# Fitting an antibody to sperm flagellar protein 1-like

An arginine, with its long, positively charged side chain, sits on a loop near the N terminus of the target, sperm flagellar protein 1-like from the obscura group. The surrounding site combines loops and helices. All structures and binding outcomes here are computed predictions, not measurements.

Target sequence, possibly a single domain: MSGFRVLDEEDRQMLISWLKEHNIELNHRTRTELRDAFAVAKICKRIHPDLVDLQVYTPRCSMTQMLNNWKIFNDRVLKKLDLNLSNLMLKELAGGAACAIESILYKLMTTEYALKRGEGKLTLAKKPLDRH

Starting antibody Fv: VH: EVQLVESGGGLVQPGGSLRLSCAASGFTFSDSFMHWVRQAPGKGLEWVAYIGGISGSIYYADSVKGRFTISADTSKNTAYLQMNSLRAEDTAVYYCARLPSWGDIDRNYIYYWGQGTLVTVSS VL: DIQMTQSPSSLSASVGDRVTITCRASQSIFGGLAWYQQKPGKAPKLLIYSTSTLDSGVPSRFSGSRSGTDFTLTISSLQPEDFATYYCQQYFIRRSTFGQGTKVEIK

This is the structural model for those sequences.
């Protein structure tokens, strides 16, 4: 809700097609699985293999444990993609909020497309902003 | 309330250098993502540079690449634009511009704009 | 780089008119487009982000839409305070680009 948005129809259709390329269909069962960041981390591993270490995750069932997985995923992966999520957003993802998972998957899709278009000659100025 | 205040503009001769500052206040300082955007007198907006927060990603427009350097000091909540080898076509009002607060998934649009600082490059 | 071609460069309209401004991206930017309003001597102001999402406090007479790489800003009934210059911006990639601008003038 707070940081998530409803996708317009054209972007939603693009997302559906992209998810099919990753062997994912959004339905009641898969949306329930995607409340756990481990499922999202597996998708992200295929896109950004150098950012994701699947060994730090364990599939979870409880709300508290799923929220911990989202915190790990945010800290280790999303922040490096400039996608730092608030605690409220992490709770919405773990709780299965209607537009939350679609928004995050859409952003992951766009990072793959941007990578393919803008990544040919990267400046590796990946240092922290603080220089003191 | 978020405020952005640019400073450091002025008159400079071609080939000269100038350092612009953008001080931010009124919100959390971590993860400042900043753009510099310029507007020549009577002309449209031109994106100049971007610095990303935690990733440290830096990007420049082709027109300034190699001459301008963007940086930030998060402890002072300030971004900088070092402009070297200035040319007459660099004459513009320079805006610092900030993305929305962290926690917005669609963060790369500009929400906060400063008042602008004028840079004039002429003999 | 992704080029944004904005049209028209200027237009004249009367209060109450429906105004349409377009931007075309040189390649897909998905929904990563914002619209800004700028009045003389002022910094730009965000109107719309993510193609069609109105920023808080923006009147509902403003709307955004898209078809493929063609994006449209519509003002359904122009008001006196809407005479300004409008810019689109793609932010799909960090190397952002603006359209050339559209000046909306009083007829």
């Amino acid at each position: 809700m707070s940081g998530f948005r409803v996708l317009d129809e054209e972007d939603r259709q693009m997302l559906i097609s992209w998810l099919k390329e990753h062997n994912i269909e959004l339905n009641h069962r898969t949306r329930t699985e995607l409340r756990d960041a481990f499922a999202v981390a597996k998708i992200c591993k295929r896109i950004h293999p150098d950012l994701v270490d699947l060994q730090v995750y364990t599939p979870r069932c409880s709300m508290t444990q799923m929220l911990n997985n989202w915190k790990i995923f945010n800290d280790r992966v999303l922040k490096k993609l400039d996608l730092n999520l608030s605690n409220l957003m992490l709770k919405e993802l773990a709780g299965g909020a209607a537009c939350a998972i679609e928004s995050i998957l859409y952003k992951l899709m766009t990072t793959e497309y941007a990578l393919k278009r803008g990544e040919g000659k990267l400046t590796l100025a990946k240092k922290p902003l603080d220089r003191h | 309330e978020v405020q952005l205040v640019e400073s450091g503009g002025g008159l400079v001769q071609p080939g000269g250098s100038l350092r612009l500052s953008c001080a931010a206040s009124g919100f959390t300082f971590s993860d400042s993502f900043m753009h510099w955007v310029r507007q020549a007198p009577g002309k449209g907006l031109e994106w100049v540079a971007y610095i990303g927060g935690i990733s440290g990603s830096i990007y420049y427009a082709d027109s300034v690449k190699g001459r301008f350097t963007i940086s930030a000091d998060t402890s002072k909540n300030t971004a900088y634009l070092q402009m070297n080898s200035l040319r007459a076509e660099d004459t513009a009002v320079y805006y610092c511009a900030r993305l929305p607060s962290w926690g917005d998934i669609d963060r790369n649009y500009i929400y906060y704009w400063g008042q602008g600082t004028l840079v004039t490059v002429s003999s | 780089d992704i080029q944004m071609t904005q049209s028209p460069s200027s237009l004249s309209a009367s209060v109450g008119d429906r105004v349409t401004i377009t931007c075309r991206a040189s390649q897909s930017i998905f929904g990563g487009l914002a619209w800004y309003q700028q009045k003389p001597g002022k910094a730009p102001k965000l109107l719309i982000y993510s193609t069609s999402t109105l920023d808080s406090g923006v009147p509902s007479r403003f709307s955004g839409s898209r078809s493929g790489t063609d994006f449209t800003l519509t003002i359904s009934s122009l008001q006196p305070e809407d005479f300004a210059t409008y810019y689109c911006q793609q932010y799909f990639i960090r190397r952002s680009t603006f359209g050339q601008g559209t000046k909306v003038e009083i007829k």

Numbering is sequential along each chain. Antibody residues are marked VH or VL, and unmarked residues belong to the target.

## Trial 1: VH D104H

Q: VH Asp104, in CDR-H3, only grazes Gly3 and Met89. How does histidine fare there?

A: The variant scores far below the starting design, which remains the running best. No reliable binding pose emerges. Losing the negative charge or adding a ring may disturb the loop, but the sparse contacts do not explain the drop.

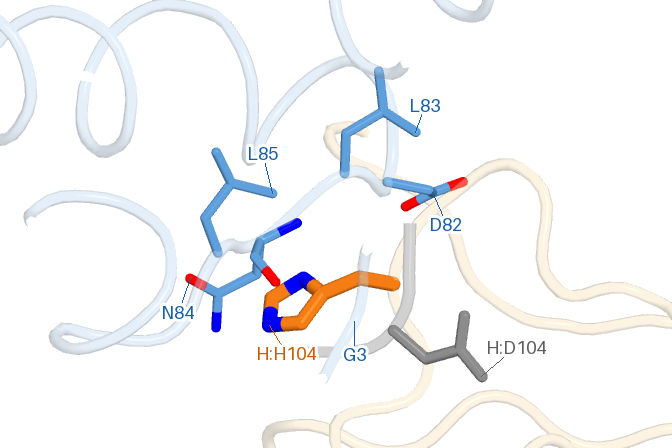
VH D104H laid onto the earlier pose near Gly3, Asp82 and Asn84, with the old side chain gray, the new one orange and target residues blue. Here and below, any dashes link polar atoms that lie close in one sampled model; a bond that most other predictions lack is treated as absent in the text.

## Trial 2: VH S55T, VH R107P and VL G32F

Q: VH Ser55 (CDR-H2) touches Lys80 and hydrogen-bonds to Asp82, VH Arg107 (CDR-H3) brushes Asp82 and Asn84, and VL Gly32 (CDR-L1) has no stable contact. What do threonine, proline and phenylalanine, respectively, do together?

A: The trio scores above the running best and is carried forward. VH Thr55 keeps its contacts and adds packing and a backbone hydrogen bond with Asp82. VH Pro107 meets Leu83, and VL Phe32 meets Thr110. Added packing probably helps, though this trial cannot apportion credit.

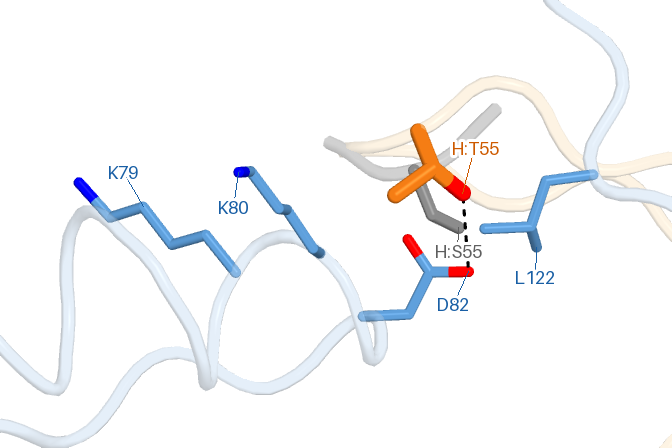
VH S55T beside Lys79, Lys80 and Asp82.

## Trial 3: VH Y109D

Q: VH Tyr109, in CDR-H3, has no lasting contact with the target. What follows when it becomes aspartate?

A: This design scores far above the running best and replaces it. VH Asp109 forms a salt bridge with Arg5, and the pose shifts. VH Trp102 leaves Asn84 and gains hydrogen bonds to Lys107 and Thr110, while VH Thr55 loses Lys80 and its backbone bond to Asp82. The charge pairing plausibly anchors the new arrangement.

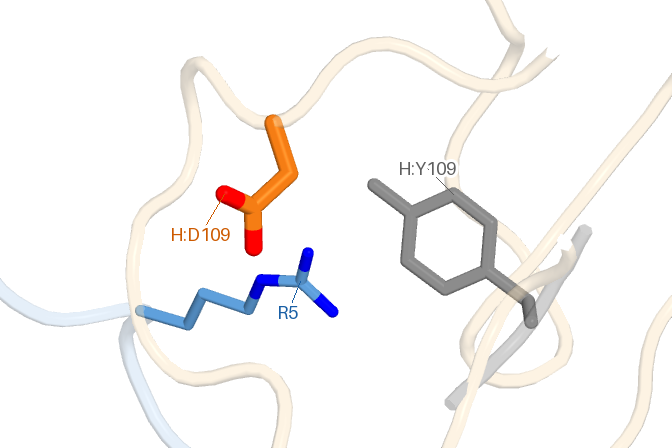
VH Y109D and Arg5, with the old binder laid onto the new pose.

## Trial 4: VL G31F

Q: VL Gly31, in CDR-L1, barely reaches Asp11 and Tyr106. Does phenylalanine change the outcome?

A: It scores about level with the running best and is not kept. The ring rests against Arg5 and Tyr106, but VH Ile105 and VH Asp106 lose their backbone hydrogen bonds to Arg5. Gains and losses may cancel.

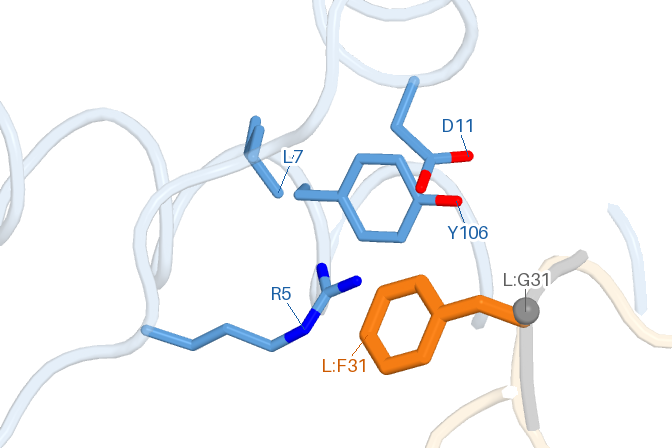
VL G31F near Arg5, Asp11 and Tyr106.

## Trial 5: VH D109R

Q: VH Asp109 pairs with Arg5. What is the effect of reversing its charge with arginine?

A: The reversal scores below the running best, so aspartate stays. VH Arg109 finds no steady partner, and Arg5 also loses hydrogen bonds to VH Ile105, VH Asp106 and VH Tyr111. Neither tyrosine nor arginine can supply the negative charge that Arg5 appears to favor.

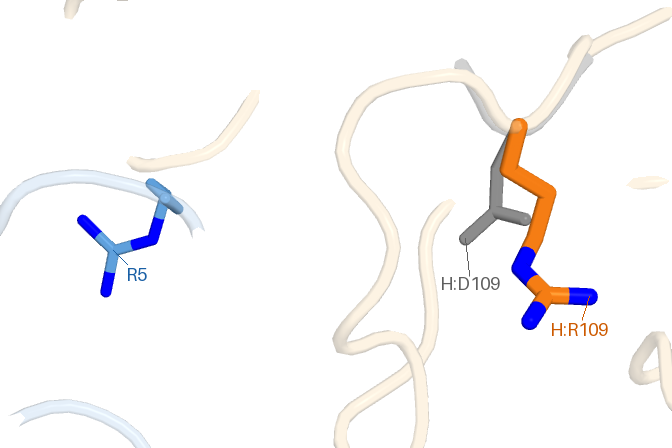
VH D109R beside Arg5.

## Trial 6: VH I105L

Q: VH Ile105, in CDR-H3, packs against Phe4, Leu83 and Met89 and shares a backbone hydrogen bond with Arg5. How does its isomer leucine compare?

A: Leucine scores above isoleucine, giving a new running best. It retains those contacts and also reaches Ile104 and Lys107. Branching farther from the backbone probably suits this largely hydrophobic pocket.

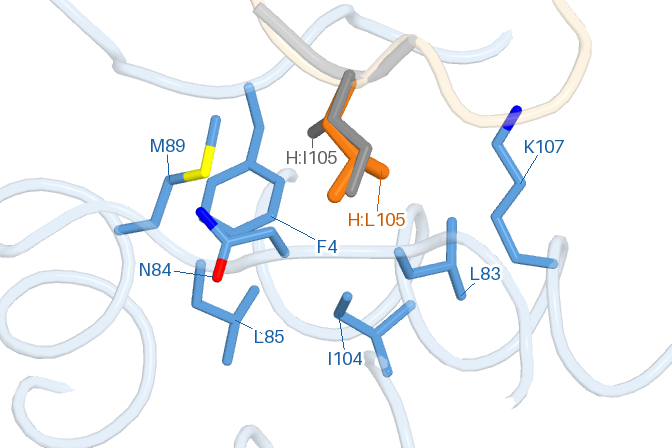
VH I105L among Phe4, Leu83, Met89, Ile104 and Lys107.

## Trial 7: VL F32G

Q: VL Phe32 now lies against Tyr106. What happens if it returns to glycine?

A: The reversion scores far below the running best, and phenylalanine stays. Glycine makes no stable contact and the pose moves, separating VH Tyr50 from Asp82 and VL Phe92 from Ala114. Tested alone, the ring seems to brace the wider interface.

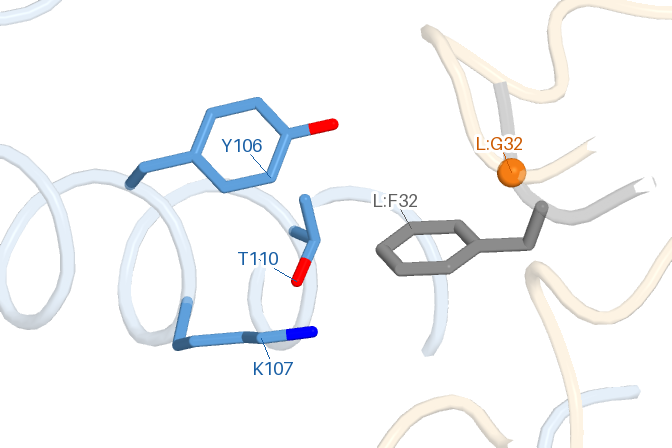
VL F32G near Tyr106, Lys107 and Thr110.

## Trial 8: VL R95P

Q: VL Arg95, in CDR-L3, makes no consistent target contact. How does proline do?

A: The two score about the same, and arginine is retained. Proline does not engage the target either, which may explain the tolerance, although VH Phe33 and VH Trp102 lose their packing against Asp82.

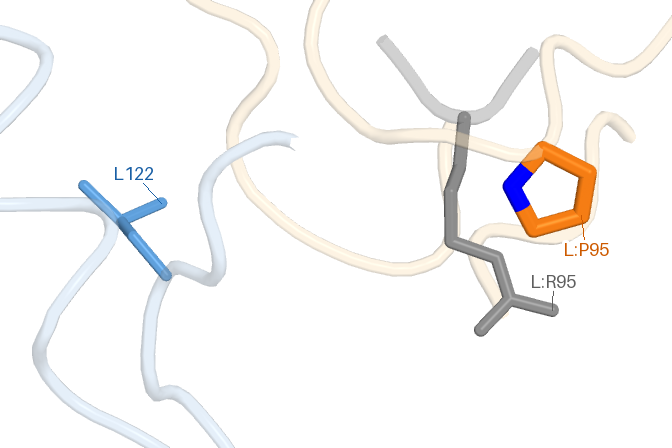
VL R95P with Leu122.

## Trial 9: VH I54Q, VH L105W and VL F30M

Q: VH Ile54 (CDR-H2) touches Lys79 and Asn84, VH Leu105 occupies the pocket by Phe4, and VL Phe30 (CDR-L1) contacts Met14, Met109, Thr110 and Tyr113. What comes of glutamine, tryptophan and methionine, respectively?

A: Together they score far below the running best and are dropped. VH Gln54 only skims Asn84, and VL Met30 misses Tyr113. VH Trp105 adds contacts, including Leu85 and Ser103, but loses the backbone bond to Arg5. Pocket crowding or lost packing elsewhere could be responsible, and no single mutation can be blamed.

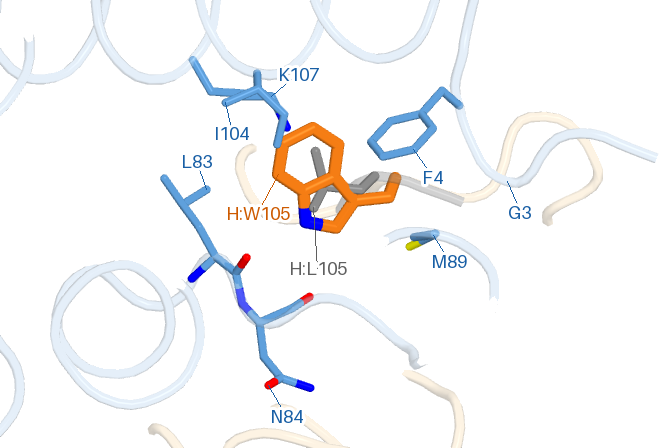
VH L105W among Phe4, Leu83, Met89 and Lys107.

## Trial 10: VH P107G

Q: VH Pro107 now nestles against Gly3, Phe4 and Arg5. Where does glycine place the design?

A: It scores below the running best, so proline remains. Glycine gains a backbone hydrogen bond with Gly3, but Arg5 loses its salt bridge to VH Asp109 and its bonds to VH Asp106 and VH Tyr111. Proline's rigid ring likely holds the loop in shape around Arg5.

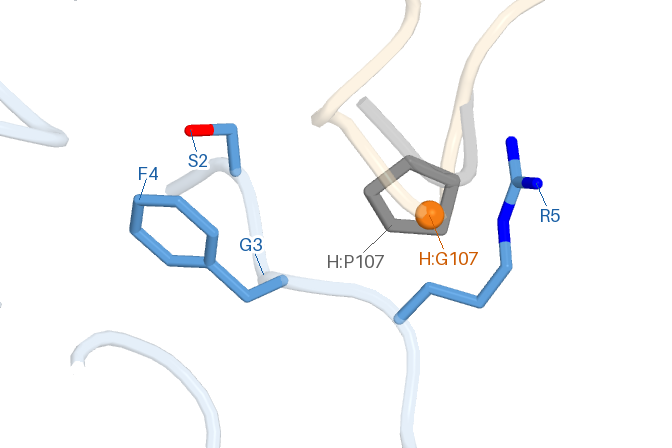
VH P107G beside Gly3, Phe4 and Arg5.

## Trial 11: VH S57N

Q: VH Ser57, in CDR-H2, hydrogen-bonds to Asp82. Does asparagine make a difference?

A: The variant scores on a par with the running best and is set aside. Asparagine keeps the bond, packs against Asp82 and adds a bond to the Lys79 backbone. Either polar side chain apparently suffices.

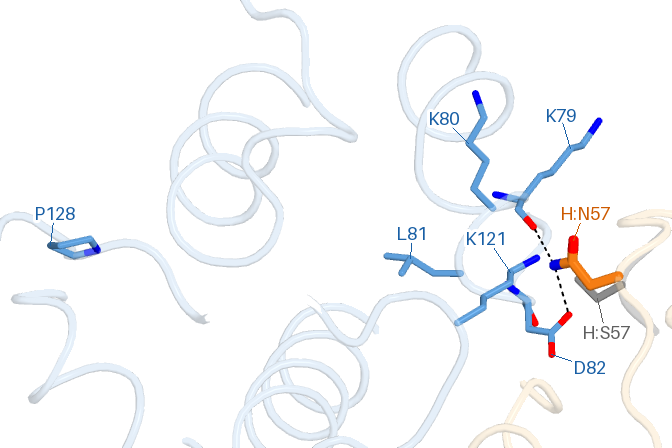
VH S57N near Lys79 and Asp82.

## Trial 12: VH I58W

Q: VH Ile58, in CDR-H2, just brushes Lys126. What does tryptophan do here?

A: With the design scoring much as before, isoleucine stays. Tryptophan lies against Lys126 and Lys127, but flexible lysines near the target's tail probably offer little grip.

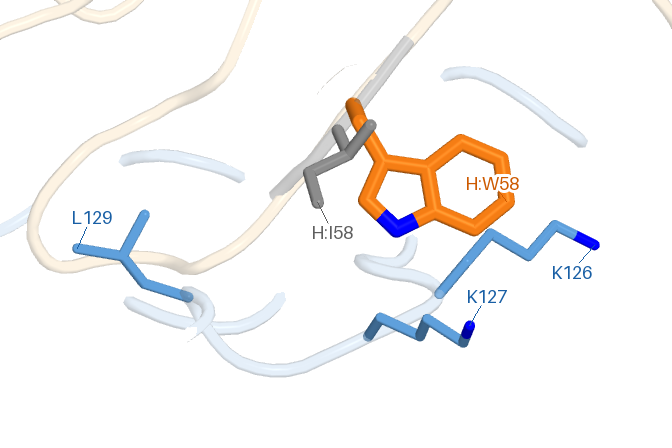
VH I58W beside Lys126 and Lys127.

## Trial 13: VH I54V

Q: VH Ile54 rests against Lys79 and Asn84. How does the shorter valine compare?

A: Valine scores about even with the running best and is not adopted. It preserves both contacts, suggesting that isoleucine's extra carbon contributes little.

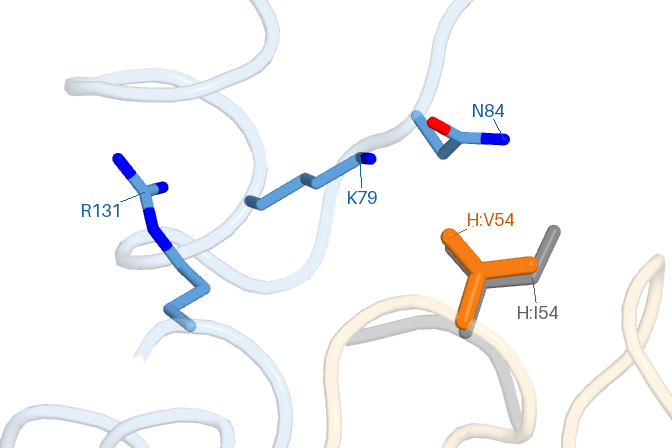
VH I54V beside Lys79 and Asn84.

## Trial 14: VH T55L

Q: VH Thr55 touches Lys79 and Asp82 and hydrogen-bonds to the latter. What results from leucine?

A: It scores neither clearly above nor below the running best, so threonine stays. Leucine gives up Asp82 and packs against Lys79 and Lys80. That bond may be dispensable because Asp82 has other partners.

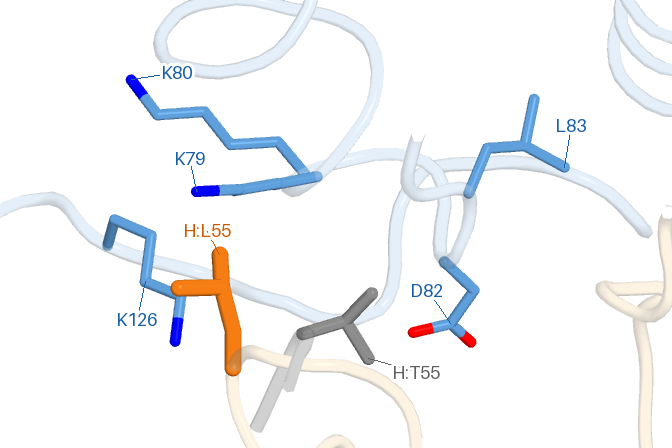
VH T55L near Lys79, Lys80 and Asp82.

## The resulting design

The overall best, from trial 6, carries VH S55T, VH I105L, VH R107P, VH Y109D and VL G32F. It scores far above the start, and its interface is predicted with confidence.

Final sequence: VH: EVQLVESGGGLVQPGGSLRLSCAASGFTFSDSFMHWVRQAPGKGLEWVAYIGGITGSIYYADSVKGRFTISADTSKNTAYLQMNSLRAEDTAVYYCARLPSWGDLDPNDIYYWGQGTLVTVSS VL: DIQMTQSPSSLSASVGDRVTITCRASQSIFGFLAWYQQKPGKAPKLLIYSTSTLDSGVPSRFSGSRSGTDFTLTISSLQPEDFATYYCQQYFIRRSTFGQGTKVEIK

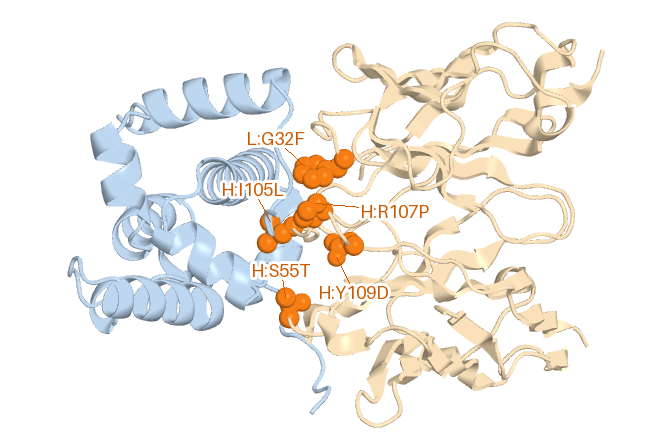
The whole final complex, with the target pale blue, the binder pale orange and side chains that differ from the start as orange spheres.

## What this target wants

The predictions favor a CDR-H3 shaped around Arg5, with a negative charge at VH 109, proline at VH 107 and leucine at VH 105 in the hydrophobic pocket by Phe4, Leu83 and Met89. They also favor an aromatic ring at VL 32 against Tyr106.

In the model, VL Phe30, VL Phe92 and VH Trp102 cover the helix bearing Thr110, while VL Arg66 pairs with Glu10 and VL Arg94 with Asp82, though none was tested alone. CDR-H2 offers Asp82 hydrogen bonds and tolerates several single substitutions without gain.

The predictions argue against histidine at VH 104, arginine or tyrosine at VH 109, glycine at VH 107 or VL 32, and the combination of VH I54Q, VH L105W and VL F30M. Extra contacts that cost bonds to Arg5 bring no predicted benefit.